Scientist: What kind of surface does this 71-residue minibinder cover on its target, a bacterial protein of the sulfotransferase family?

Target: MSKPARLIMLSAMYENGGNTTHRMLDGHPELFVYPFESQVGTSLVADYFTSFVPFRYRWPEFPLQGHPAEDYELFYDEEMKVRLRTPSRSKFAHADLQLDEKERKQRFIEIAQQKPRTRGNLVMAFFEATFDTWRNVQRTGQEKYYVGYNPVQAIDTEKILSDLPDAHLVHIVRNPYSGYADTKKRPFPLSLSRYVWTWNILQHMALTFAERYPQRFHLLRFEDIIADPKKTLGNLCAHLGIAWSDTLLYPSWNGQRLQEVYPWGTVRIPTPEANIATLRELSHEERTEIRSLASVMLKHLGYDDL

Starting binder: MNLSEDDKEVLAAAAFNGEGSEELLQEALKHVKTDEDIREAAEVIADVMGVHDEEALEELADQVREYVEKR

Colleague: It covers loops and helices that mix hydrophobic and basic side chains. Binder L25, I45, M49, Q63 and V64 gather around target F188, while other binder residues reach target R56, R89, K91, R186 and R194. All structures and binding effects here are computed, not measured in a laboratory.

Scientist: What happens with L24F, in the binder's second helix?

Colleague: It comes out about level in the prediction. The leucine rests against target R89, whereas phenylalanine meets target K91. Trading one long basic side chain for another as a packing partner seems to gain little, and the starting design remains the incumbent.

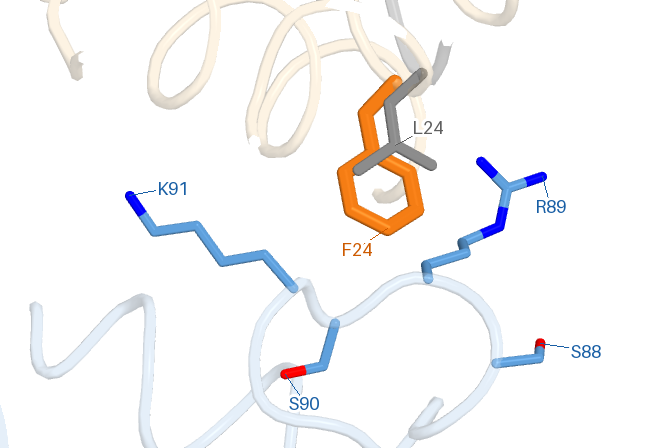
L24F near target R89 and K91, with the old side chain gray, the new one orange and target residues blue. Here and below, any dashes link polar atoms that lie close in one sampled model; the description keeps to bonds found in a majority of the models.

Scientist: And F16D and N17K in the first helix, together with V51L in a loop?

Colleague: That variant comes out ahead in the prediction. Binder F16 lies against target R186 and makes a backbone hydrogen bond to it; aspartate instead forms a salt bridge with target R56 and a hydrogen bond to Y57, though it sits near the target's negative E79. Binder K17 touches target K91 without the asparagine's hydrogen bond, and the longer L51 reaches target L190 as well as R194.

Elsewhere, binder G50 and Y67 gain hydrogen bonds to the target backbone at F52 and P187, respectively, while binder V10 leaves target R89. No single replacement can take the credit, and all three carry forward.

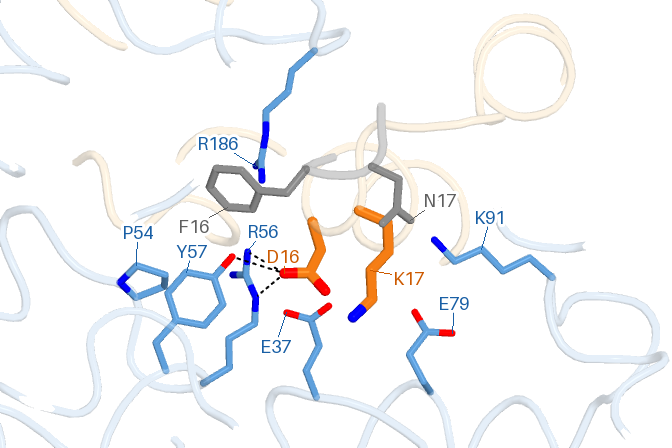
F16D and N17K with target R56, Y57, E79, K91 and R186.

Scientist: What about G50P, L60R and V64I?

Colleague: They come out far behind the incumbent, with no reliable placement on the target. Binder G50 shares a backbone hydrogen bond with target F52, and L60 and V64, in the binder's fourth helix, contact target F188. Proline restricts a loop and lacks a backbone NH, while arginine brings charge to a hydrophobic contact. Either could hurt, but the effects are not separated.

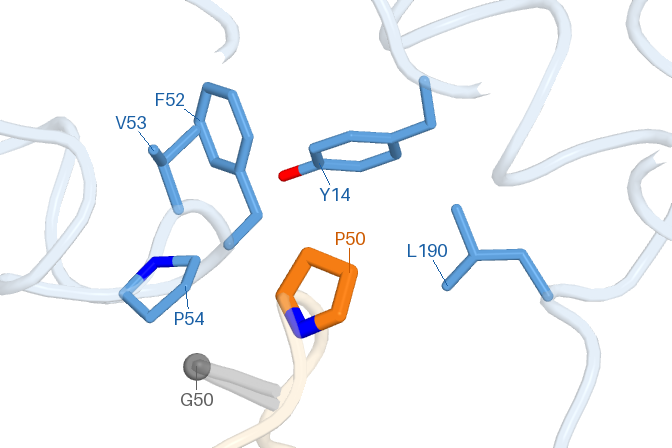
G50P laid onto the earlier design's pose, near target F52, V53 and P54.

Scientist: How does G50L fare alone?

Colleague: It also falls far behind in the prediction, and its binding arrangement is uncertain. Glycine allows backbone angles that other residues disfavor, so the binder loop may need that freedom, or simply the lack of a side chain, to hydrogen-bond with target F52.

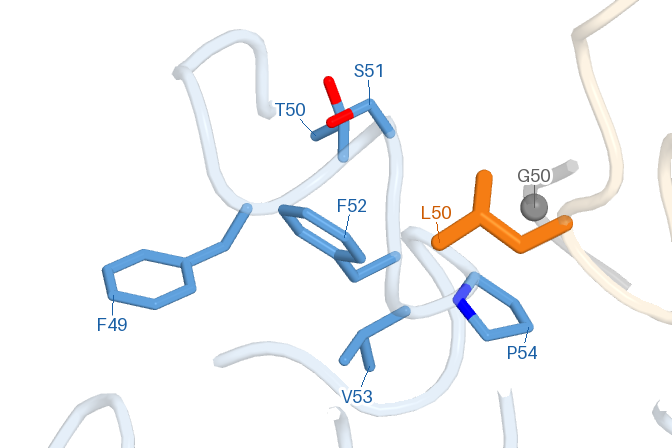
G50L beside target S51, F52 and V53.

Scientist: Suppose the replacements are A13V, M49I and H52E.

Colleague: The prediction puts that variant far behind, without a dependable pose. In the incumbent, binder A13 grazes target E78, M49 lies against target F188 and L190, and H52 touches target S51 and hydrogen-bonds to the target's T50 backbone. Branched side chains in the helices or a new charge in the loop might disturb these contacts, but the cause is unresolved.

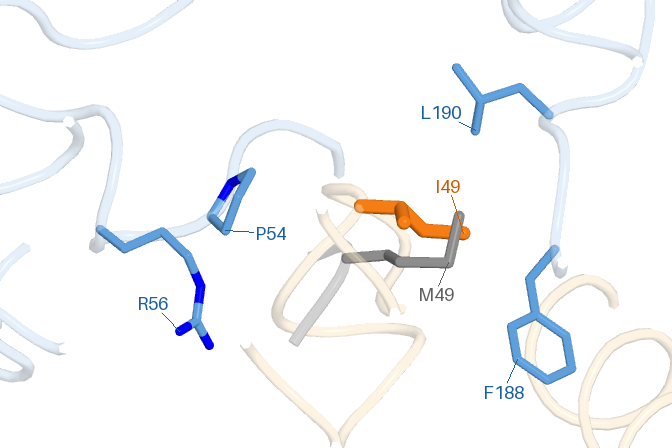
M49I with target P54, R56, F188 and L190.

Scientist: What does I45V do in the third helix?

Colleague: It comes out ahead and becomes the incumbent. Valine is one carbon smaller but keeps the isoleucine's contact with target F188. Binder L11 now reaches that ring too, although D16 loses its hydrogen bond to target Y57 and binder K17 leaves target K91. The smaller side chain may let the ring settle better among the binder's helices.

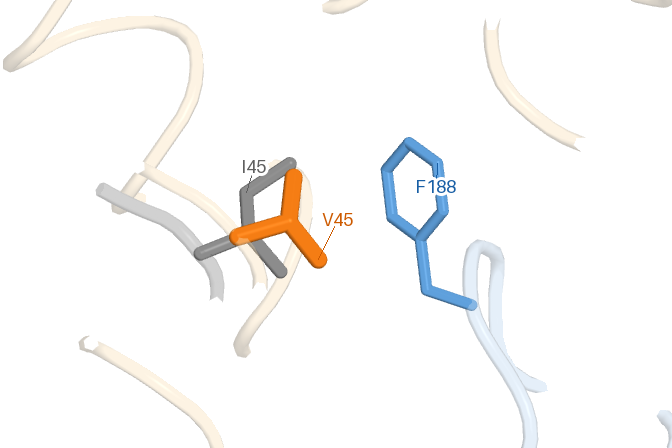
I45V beside target F188.

Scientist: And L25F, in the second helix?

Colleague: This one lands far behind in the prediction. Leucine contacts target F188, but the phenylalanine variant cannot be placed with confidence. A larger, rigid ring may crowd this part of the interface.

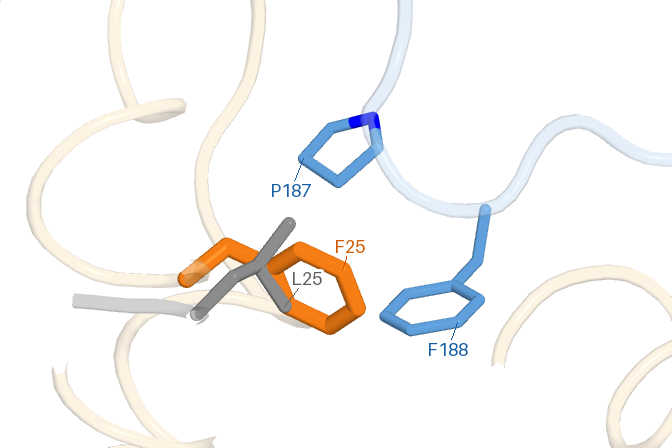
L25F with target P187 and F188.

Scientist: What about L24E next door?

Colleague: It comes out far ahead in the prediction and is carried forward. Neither the incumbent's leucine nor the glutamate has a steady target contact, so direct contacts don't explain the gain. Elsewhere, binder A14 meets target P187 and F188, while binder A15 and L25 leave that phenylalanine. Binder D16 regains its hydrogen bond to target Y57 and is no longer close to target E79. A shifted fit, or extra negative charge near a basic surface, may be responsible.

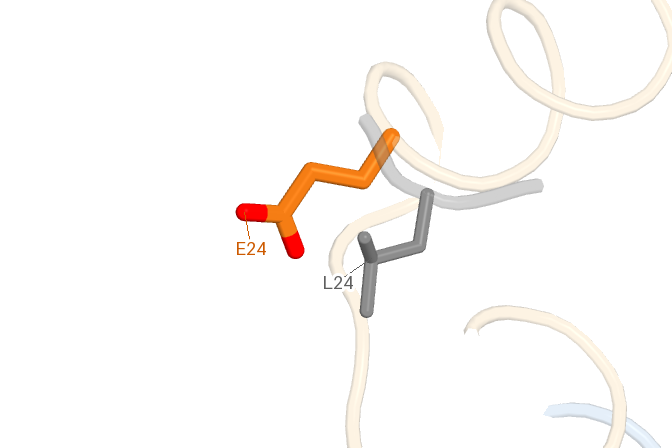
L24E, with no target residue close enough to be drawn.

Scientist: How does E9M, in the first helix, compare?

Colleague: It comes out far behind the incumbent. Glutamate lies along target R89 and forms a salt bridge with it; neutral methionine touches target V82 instead. Packing also shifts: binder A15, L25 and V64 replace L11 and A14 against target F188, and binder A14 leaves target P187. The salt bridge may help hold the helix in position.

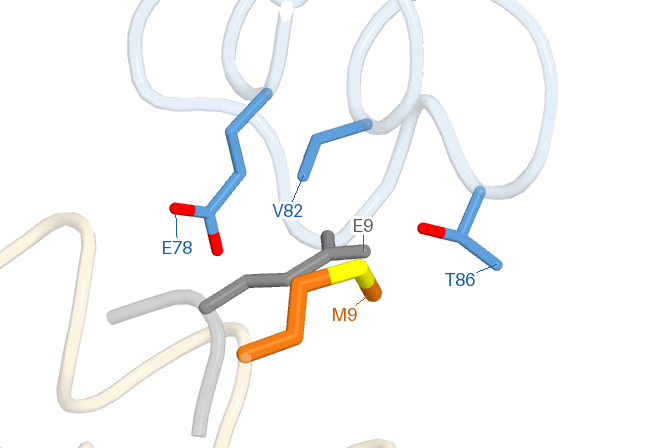
E9M near target E78, V82 and T86, with the old binder laid onto the new pose.

Scientist: What does L25F do now that the binder carries E24?

Colleague: It comes out behind in the prediction, though less severely than before. Both leucine and phenylalanine contact target P187, so the contacts offer no clear explanation. Leucine's shape seems to suit this position better in both backgrounds.

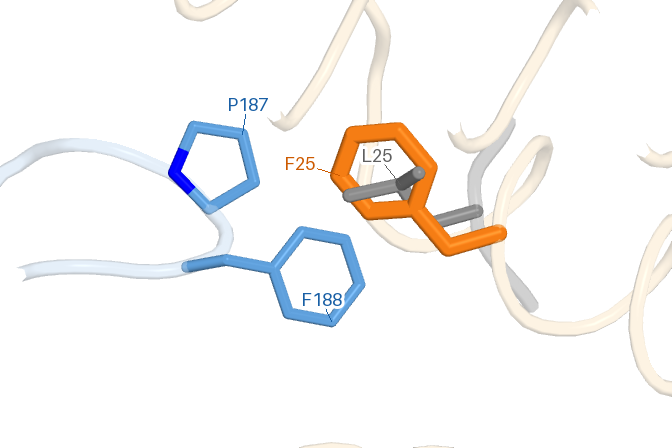
L25F beside target P187 and F188.

Scientist: And H52G, in the loop after the third helix?

Colleague: The prediction is essentially a tie, so the incumbent stays. Histidine rests against target S51, while glycine makes a backbone-to-backbone hydrogen bond with it. One interaction may compensate for the other.

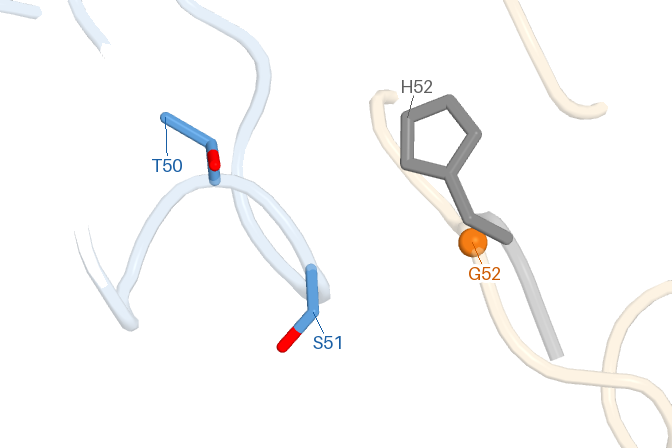
H52G with target T50 and S51.

Scientist: What comes of combining A14K, M49I and E55Y?

Colleague: Together they come out far behind. Lysine at binder position 14 keeps the alanine's contact with target P187 but loses F188. Isoleucine only skims target P54, R56 and F188, where methionine fits against F188 and L190. Binder position 55 stays at the fringe of target R194.

Binder A15 gains target F188 and binder E59 hydrogen-bonds to target S191, but binder D16, E19 and L25 lose contacts with target Y57, K91 and P187, respectively. Poorer hydrophobic packing is a plausible cause, although M49I never appears alone.

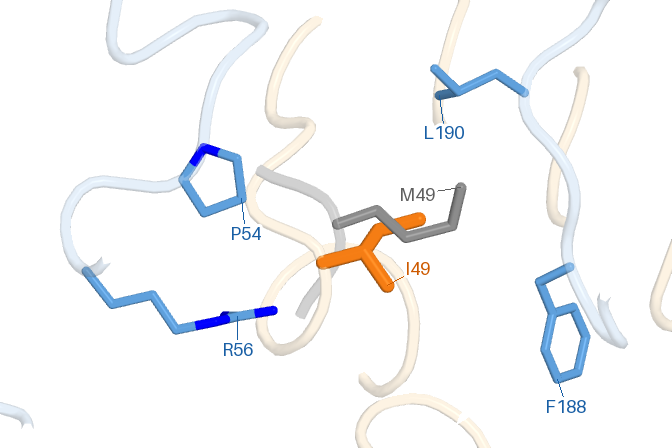
M49I near target P54, R56, F188 and L190.

Scientist: What about D6S, E19A and E55A?

Colleague: That variant comes out behind in the prediction. Binder E19, in a loop, has a salt bridge with target K91, whereas alanine only brushes target P187. Binder position 6 loses its faint contact with target R89, position 55 still grazes target R194, and binder D16 again lies near target E79. Removing acidic groups probably weakens the predicted attraction to this basic surface, though their contributions are not isolated.

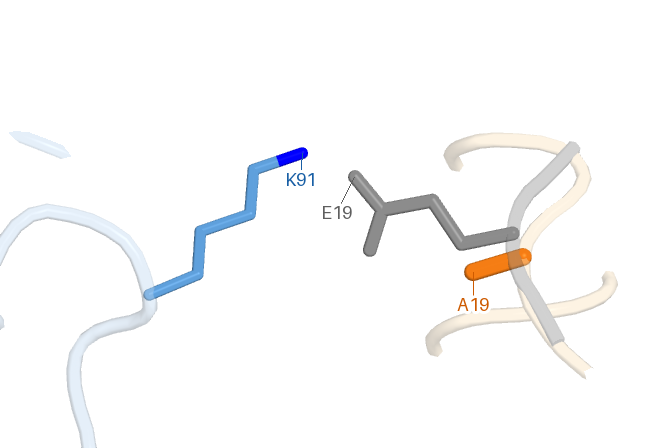
E19A beside target K91.

Scientist: And D6E by itself?

Colleague: It comes out roughly even with the incumbent and is not kept. Both side chains are negative and only brush target R89 from the first helix, so the extra length appears to add little.

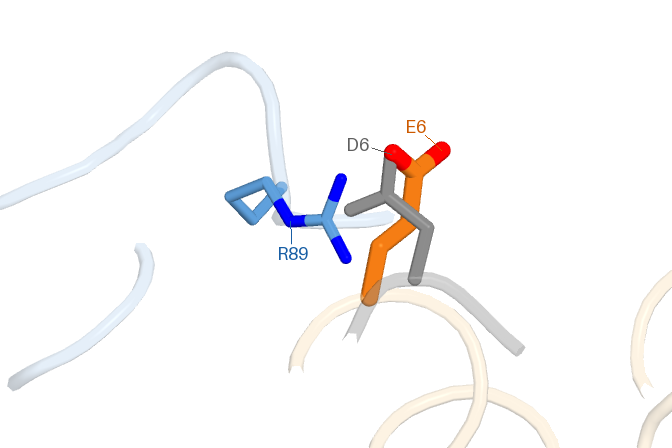
D6E beside target R89.

Scientist: Which design is best overall?

Colleague: The one carrying F16D, N17K, L24E, I45V and V51L. It comes out far ahead of the start, with a confidently predicted interface.

Final binder: MNLSEDDKEVLAAAADKGEGSEEELQEALKHVKTDEDIREAAEVVADVMGLHDEEALEELADQVREYVEKR

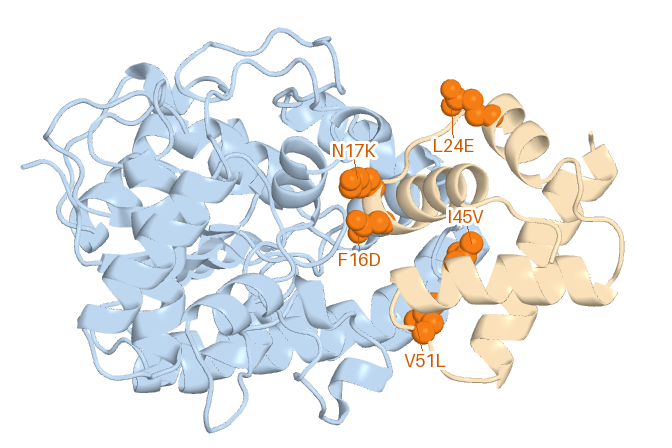
The final complex, with the target pale blue, the binder pale orange and side chains that differ from the start as orange spheres.

Scientist: So what does this target want from a binder?

Colleague: The predictions favor a closely fitted, mostly hydrophobic seat for target F188, formed by binder L11, A14, V45, M49, L60, Q63 and Y67. Valine is preferred to isoleucine at binder position 45, and leucine to phenylalanine at 25, beside target P187. In the binder loop, G50 supplies a backbone hydrogen bond to target F52, while binder L51 covers target F52 and L190.

Around that seat, they favor complementary charges: binder E9 with target R89, D16 with target R56, E19 with target K91, D53 and E59 with target R194, and K17 with target E79. Glutamate is also favored at binder position 24 despite having no steady partner, while positions 6 and 52 tolerate the single replacements tried. The predictions argue against replacing G50, adding bulk around the hydrophobic seat, or stripping away the acidic side chains that form salt bridges.